The target is the DUF1330 domain-containing protein from Rhizorhabdus argentea.

Target sequence: MSIYVVSVLDKQDPETYMEYSRRARLPLAEVGGEIVVSSDAPVFLEGGEEANRLVILRFNDEEAFDRWWNSETYQNAIPFRHRSAKTFFVAKVPGFEG

Starting binder, a 91-residue minibinder and the first baseline: GKEELKELKKALDKLSKEDAKKFAKIVDADMDDEKFDKAFSEGTKGNPKLIEALGLYFMLMANGDKKELIELFKNQKDKDLQKVAKILEAR

Changes in binding were inferred from modelled structures of the complex and computed ratings of its interface, not from measurement.

Y57F removed a hydroxyl group from the binder's fourth helix. Following this mutation, the binder was predicted to bind the target as tightly as the baseline, which was kept. Y57 had no steady contact with the target, and neither did F57. The position probably lies too far from the target for the lost hydroxyl to matter there.

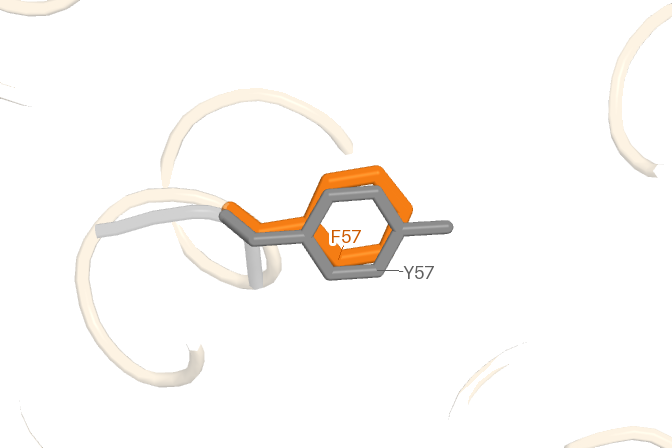
Close-up of Y57F, with the old side chain in gray and the new one in orange; no target residue is close enough to be drawn in blue. In every panel, a dashed line is a polar contact in that particular model; the text counts only contacts that most of the models share.

F40D replaced an aromatic residue on the binder's third helix with a small acid. Next to the baseline, the F40D variant was predicted to bind the target far worse, and it was dropped. F40 had packed against R25, L26 and A29 of the target. D40 kept only R25, now through a salt bridge, while the binder's D37 lost its own salt bridge to that arginine and F58 lost its contact with the target's L26. The modelled placement of the binder also shifted. A charged side chain probably could not replace the nonpolar contact with L26 and A29.

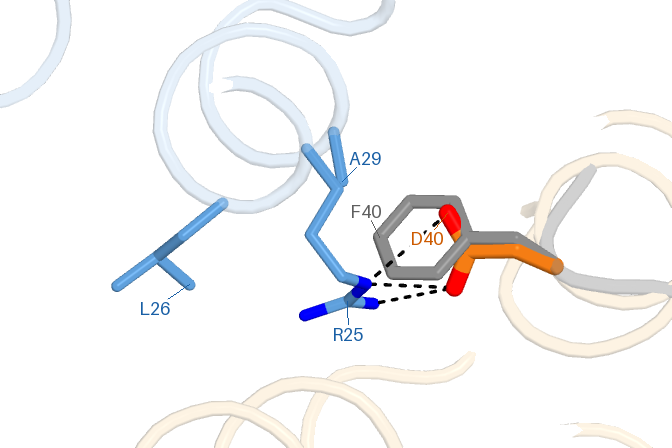
Close-up of F40D with the target's R25, L26 and A29.

E34R and F36V were made together on the third helix. The likely effect of the pair was that predicted binding became weaker, so the baseline stood. E34 had packed against the target's S39 and D40, and its side chain had hydrogen-bonded to the backbone of D40, despite the like charge of D40 itself. R34 made only slight contact with S38 and D40. F36 had covered M18, S21, R22 and R25, of which the smaller V36 held only R25. The binder's D33 gained a salt bridge with R25. Both positions lost contacts, and the variant does not show which loss mattered more.

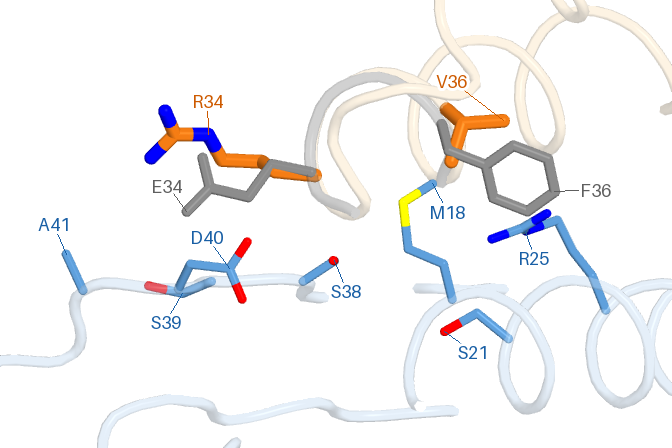
Close-up of E34R and F36V with the target's M18, S21, R25, S38, S39, D40 and A41.

A62D placed an acid on the fourth helix, where A62 had only grazed the target's E19 and R23. As a result of A62D, affinity was predicted to hold at about the baseline's level, and the mutation was not carried forward. D62 formed a salt bridge with R23, and the binder's S41 came into contact with the target's I35. In exchange, the binder's D30 lost its salt bridge with R22, and F58 lost its contact with L26. The new charge pairing was probably offset by these losses.

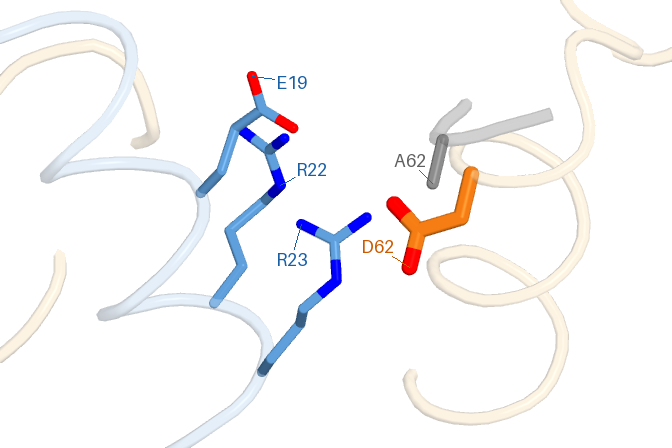
Close-up of A62D with the target's E19, R22 and R23.

G55S and A62V both fell on the fourth helix. It seemed from the predictions that this variant would bind the target less strongly than the baseline, which was retained. G55 had only brushed the target's L26; S55 did little more, touching L26 and E30 lightly. V62 packed against R23, where A62 had made only marginal contact. The contacts do not explain the decline, and the two mutations were not separated.

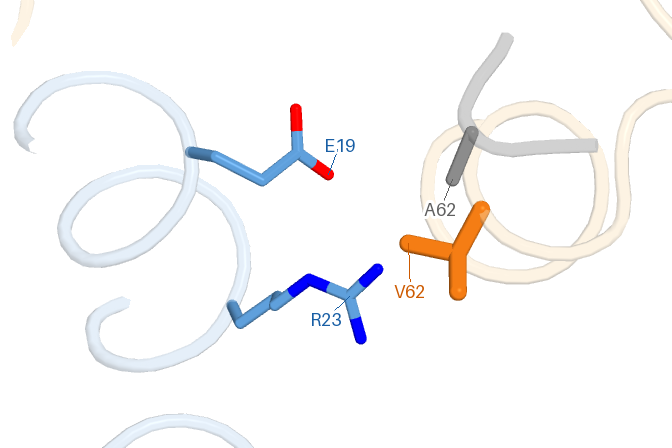
Close-up of A62V with the target's E19 and R23.

G55A tested a smaller change at the same glycine. In silico, the G55A variant's affinity was on par with the baseline's, and the baseline was left as it was. A55 packed against the target's L26, which G55 had only brushed, and the backbone of the binder's D30 gained a hydrogen bond to R22. A single added methyl group was probably too small a change to alter binding much.

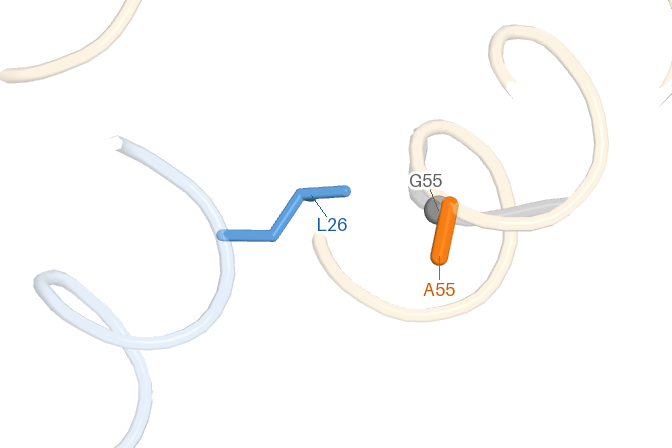
Close-up of G55A with the target's L26.

E34Y and A62L changed the third and fourth helices together. Following these mutations, the binder was predicted to bind the target less tightly, and the baseline remained in place. Y34 gave up the hydrogen bond from E34 to the backbone of the target's D40, as well as the packing on S39, and kept only light contact with S38, D40 and R53. L62 packed against R23. Small gains appeared elsewhere, at the binder's D30 and S41. The lost polar contacts at position 34 may have cost more than the added bulk returned, but the leucine could also have contributed.

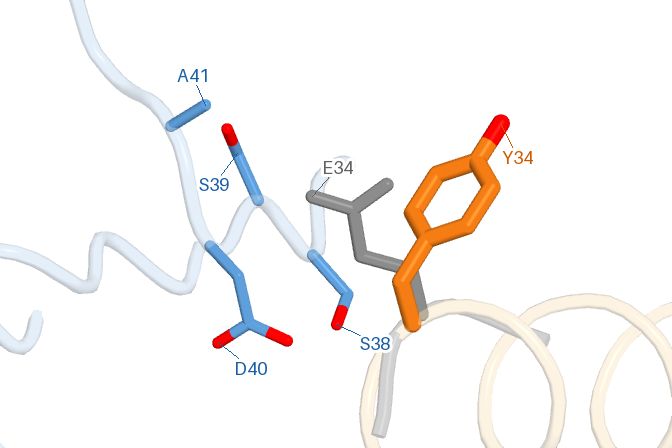
Close-up of E34Y with the target's S38, S39, D40 and A41.

I51Y and G55V both added bulk to the fourth helix. Next to the baseline, this variant was predicted to bind the target far worse, and it was not kept. I51 had packed against the target's A29. Y51 kept that contact, and its side chain added a hydrogen bond to the backbone of E30, while V55 packed on L26. On the third helix, however, the binder's F36 lost M18 and R22, and F40 lost R25. The extra bulk may have pushed the third helix out of its fit, though either mutation could have been responsible.

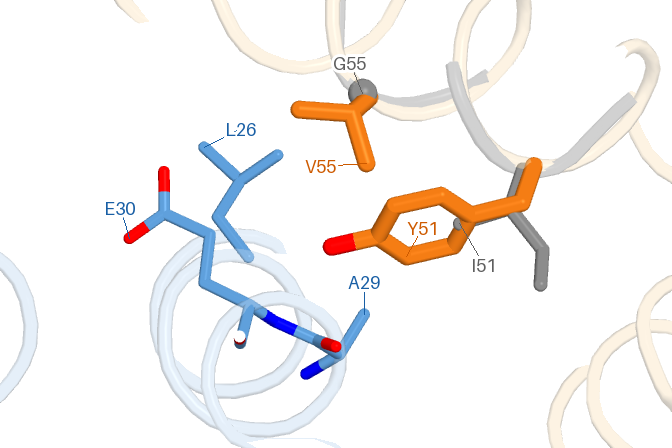
Close-up of I51Y and G55V, with the old binder laid onto the new pose, and the target's L26, A29 and E30.

F58K exchanged an aromatic residue on the fourth helix for a basic one. The likely effect of F58K was that predicted binding became weaker, and the baseline was unchanged. F58 had packed against the target's R22 and L26, and K58 still reached both. D30 and S41 of the binder even gained contacts, with R22 and I35 respectively. The contact list alone therefore does not account for the result; a plausible reason is that lysine put a positive charge beside the arginine.

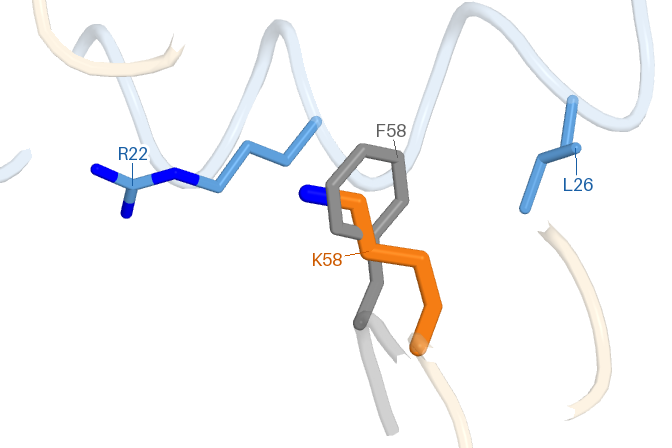
Close-up of F58K with the target's R22 and L26.

S41Q, on the third helix, was combined with E52K, on the fourth. As a result of this pair, affinity was predicted to increase, and both mutations were carried into a new baseline. S41 had made only marginal contact with the target's I35. Q41 packed against E34 and I35, and its side chain hydrogen-bonded to the backbone of I35. Position 52 had no steady target contact before or after. The longer polar side chain at 41 probably helped by reaching that backbone, but E52K was never tested apart from it.

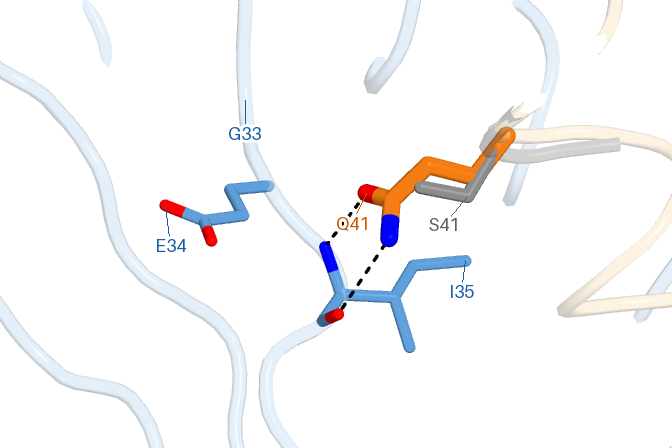
Close-up of S41Q with the target's G33, E34 and I35.

F36L and F58V replaced two aromatic residues with smaller aliphatic ones. It seemed from the predictions that this variant would bind the target far less strongly than the baseline, which still carried Q41 and K52. F36 had packed against M18, R22 and R25 of the target, and L36 kept only M18. F58 had covered R22 and L26, and V58 kept only L26. New contacts from the binder's D30 to R22 and D33 to M18 did not make up the difference. The loss of aromatic surface beside the arginines is a likely cause, shared between the two positions.

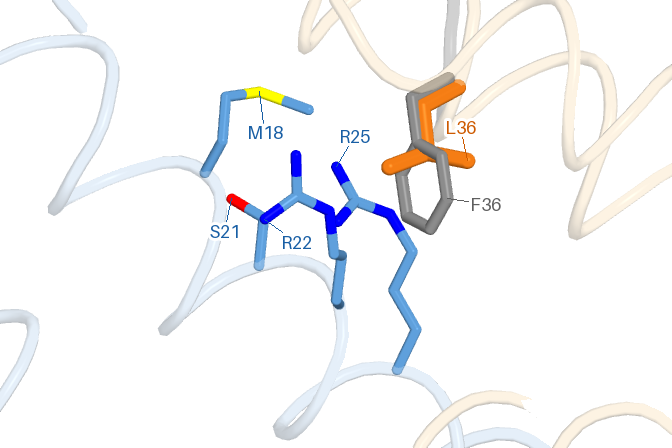
Close-up of F36L with the target's M18, S21, R22 and R25.

F40Y added only a hydroxyl group to the phenylalanine on the third helix. In silico, the F40Y variant's affinity declined sharply relative to the baseline, which was retained. Y40 stayed against the target's R25 and A29, and its side chain gained a hydrogen bond to the backbone of R25, but it no longer packed on L26. The binder's F58 lost L26 as well. The added polar group was probably a poor match for this largely nonpolar contact.

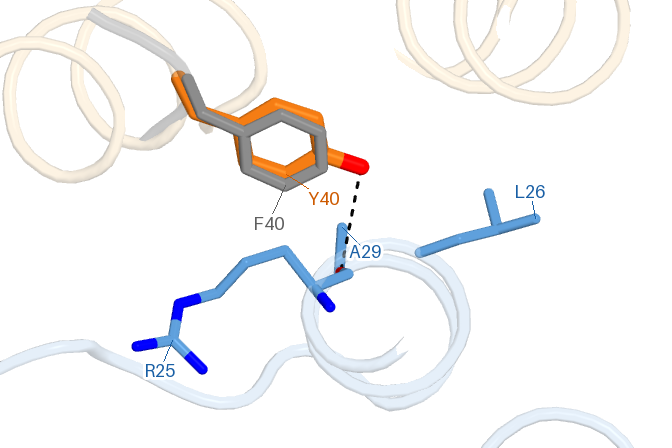
Close-up of F40Y with the target's R25, L26 and A29.

D37T replaced an acid on the third helix with a small neutral residue. Following D37T, the binder was predicted to bind the target far less tightly, and the baseline kept its aspartate. D37 had formed salt bridges with the target's R25 and R53, packed against I35 and S38, and hydrogen-bonded to S38. T37 retained I35 and made a hydrogen bond to R25. The binder's D33 turned to R25 and R53 with salt bridges of its own but gave up the one with K11. Loss of the negative charge that had paired with two arginines probably explains much of the decline.

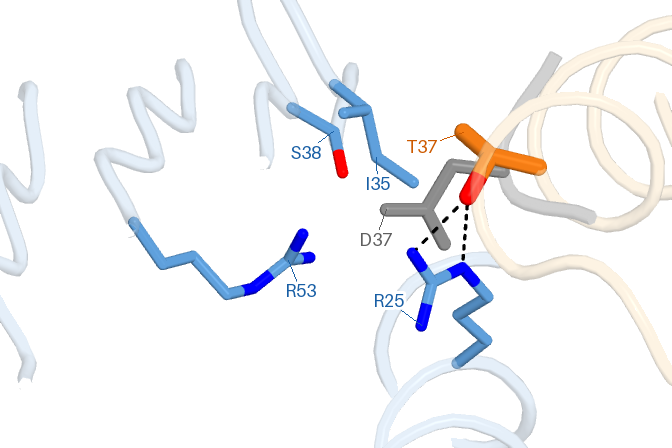
Close-up of D37T with the target's R25, I35, S38 and R53.

D33R, at the start of the third helix, was paired with F58Y on the fourth. Next to the baseline, this variant was predicted to bind the target far worse, and neither mutation was adopted. D33 had formed a salt bridge with the target's K11, packed on Y17 and R53, and hydrogen-bonded to S21, with the like charge of D40 nearby. R33 still packed on Y17 and R53 and added M18, but it set a positive charge close to K11 and R53. Y58 kept the contacts of F58 with R22 and L26. Charge repulsion at position 33 is the likelier cause, although F58Y was not tested alone.

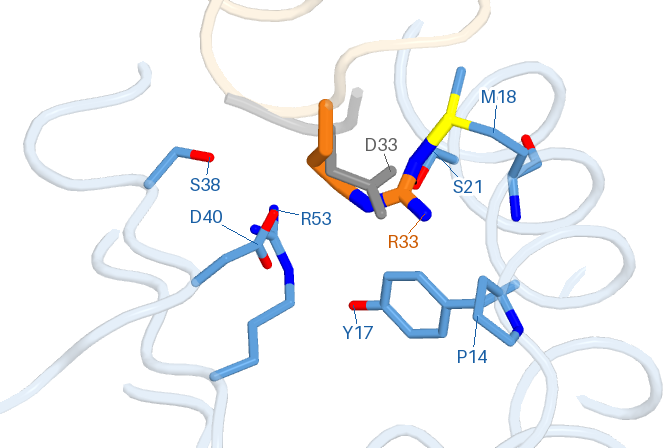
Close-up of D33R with the target's P14, Y17, M18, S21, S38, D40 and R53.

M31Q changed a loop residue that had made no steady contact with the target. The likely effect of M31Q was that predicted binding became stronger, and the mutation joined S41Q and E52K in the baseline. Q31 only skimmed the target's M18, and the binder's Q41 no longer packed on E34. The contacts do not explain the gain. One possibility is that a polar side chain simply suits this loop better than methionine.

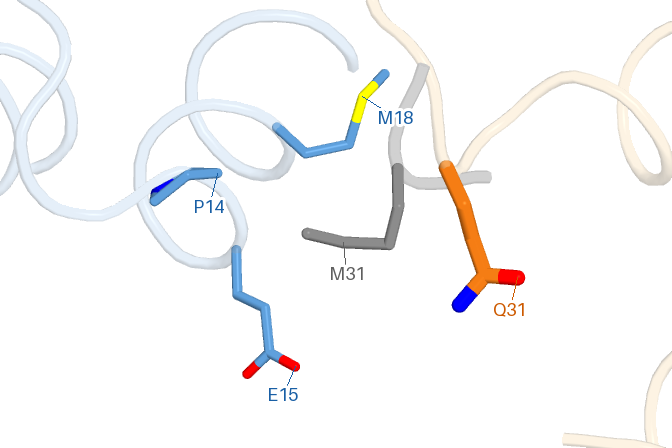
Close-up of M31Q with the target's P14, E15 and M18.

F58W enlarged the aromatic residue on the fourth helix. As a result of F58W, affinity was predicted to hold, and the baseline kept phenylalanine. W58 packed against the target's R22 and L26, just as F58 had. The binder's D30 lost its salt bridge with R22 but packed on it instead. The outcome probably reflects the preserved aromatic contact.

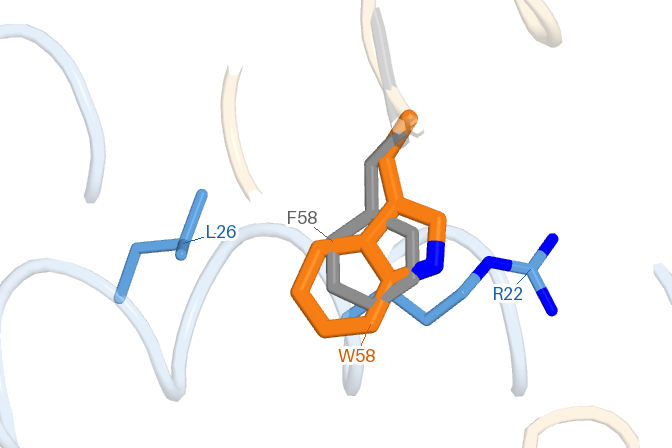
Close-up of F58W with the target's R22 and L26.

E34N and F58D altered the third and fourth helices together. It seemed from the predictions that this variant would bind the target far less strongly than the baseline, which was kept. N34 lost the contact of E34 with the target's S39 and its hydrogen bond to the backbone of D40, touching only S38 and D40 lightly. D58 held L26 but not R22. The binder's D33 gained contact with M18. Replacing an aromatic with a small acid probably cost nonpolar contact at 58, but the share due to each mutation is unknown.

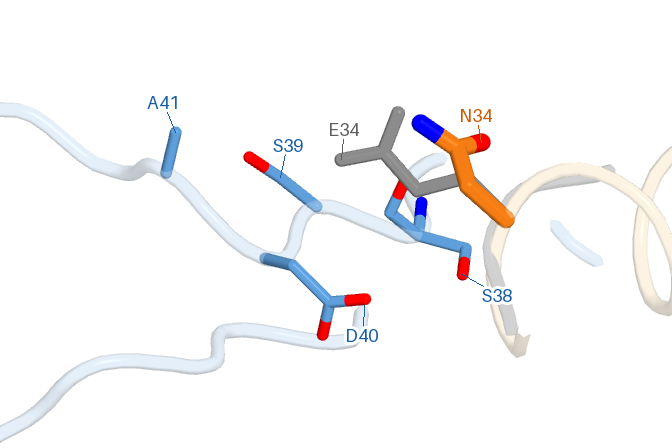
Close-up of E34N with the target's S38, S39, D40 and A41.

E34F and F58V put an aromatic at position 34 and removed one at 58. In silico, this variant's affinity declined relative to the baseline, and neither mutation was carried forward. F34 made only light contact with the target's S38 and D40, without the hydrogen bond to the backbone of D40 that E34 had supplied. V58 still packed on R22 and L26, with a smaller side chain. Phenylalanine cannot form the side-chain hydrogen bond that was lost, which may account for part of the decline.

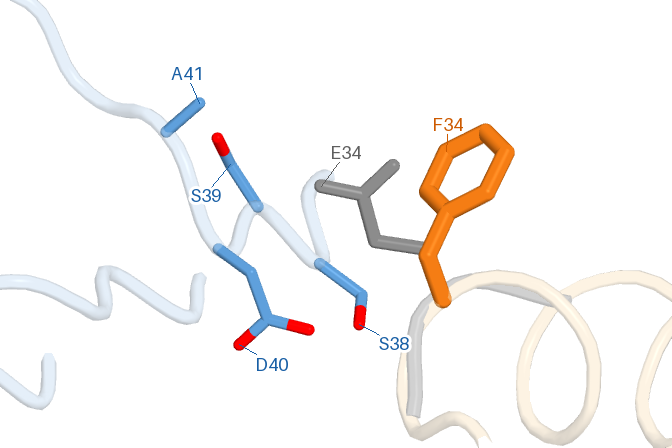
Close-up of E34F with the target's S38, S39, D40 and A41.

D33R and G55M were made together on the third and fourth helices. Following these mutations, the binder was predicted to bind the target far less tightly, and the baseline stood. R33 gained a salt bridge with the target's D40, a side-chain hydrogen bond to the backbone of P14, and packing on K11, Y17, M18 and R53. It gave up the salt bridge of D33 with K11 and again brought like charge close to K11 and R53. M55 packed on L26. That repulsion probably outweighed the new contacts, but the methionine may also have contributed.

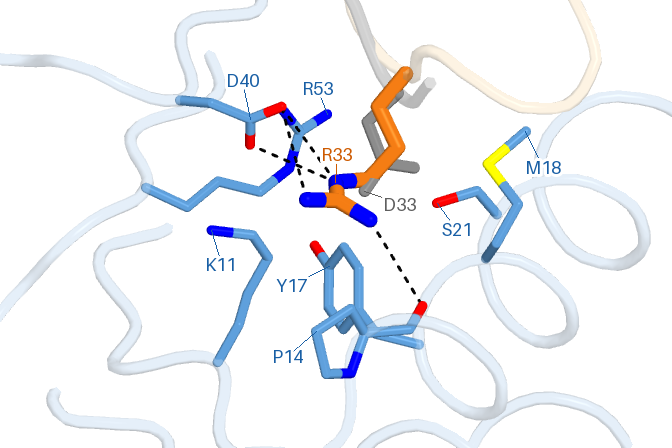
Close-up of D33R with the target's K11, P14, Y17, M18, S21, D40 and R53.

The best design overall was the last baseline, which carried M31Q, S41Q and E52K and was predicted to bind the target far better than the starting binder.

Final binder sequence: GKEELKELKKALDKLSKEDAKKFAKIVDADQDDEKFDKAFQEGTKGNPKLIKALGLYFMLMANGDKKELIELFKNQKDKDLQKVAKILEAR

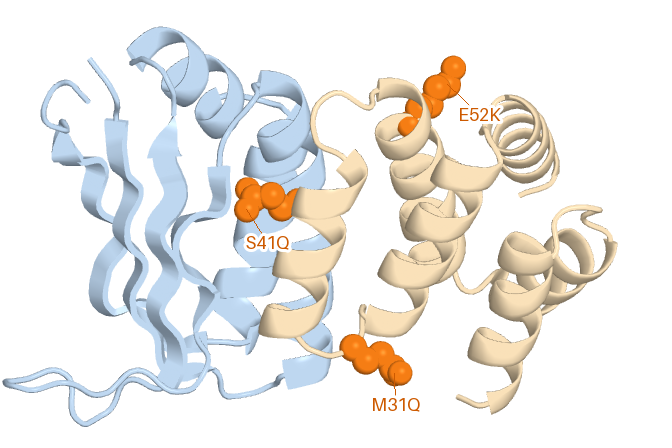
The whole final complex, with the target in pale blue, the binder in pale orange, and the side chains that differ from the start as orange spheres.

The predictions favor a binder whose third helix presents acids to the target's basic residues and aromatics to its nonpolar surface. Position 37 carried much of the interface: its aspartate bridged R25 and R53, and threonine alone was predicted to be costly. Position 33 also favored aspartate, near K11 and R53; arginine fared badly both times, though always alongside another mutation. At position 34, glutamate appeared to suit the backbone of D40, since every replacement lost that hydrogen bond and was predicted to bind less well, but none was tested alone.

Position 40 called for phenylalanine against R25, L26 and A29; both an acid and an added hydroxyl were strongly disfavored. Position 58 favored a large aromatic against R22 and L26, with tryptophan matching phenylalanine and lysine falling short. Phenylalanine also looked preferable at 36, where smaller side chains lost contacts, although only in paired variants. At position 41, a long polar side chain able to reach the backbone of I35 was associated with a predicted gain shared with E52K. Glutamine at 31 was predicted to help by itself, for reasons the contacts leave open.

The predictions advise against positive charge near K11, R22 and R53, and against polar groups where position 40 meets the target. Added bulk at 51 and 55 also warrants caution: alanine at 55 was tolerated, but larger residues there appeared only in combinations that were predicted to do worse. At position 62, a new salt bridge with R23 brought no predicted gain, a reminder that an added contact is worth little if others are lost in exchange.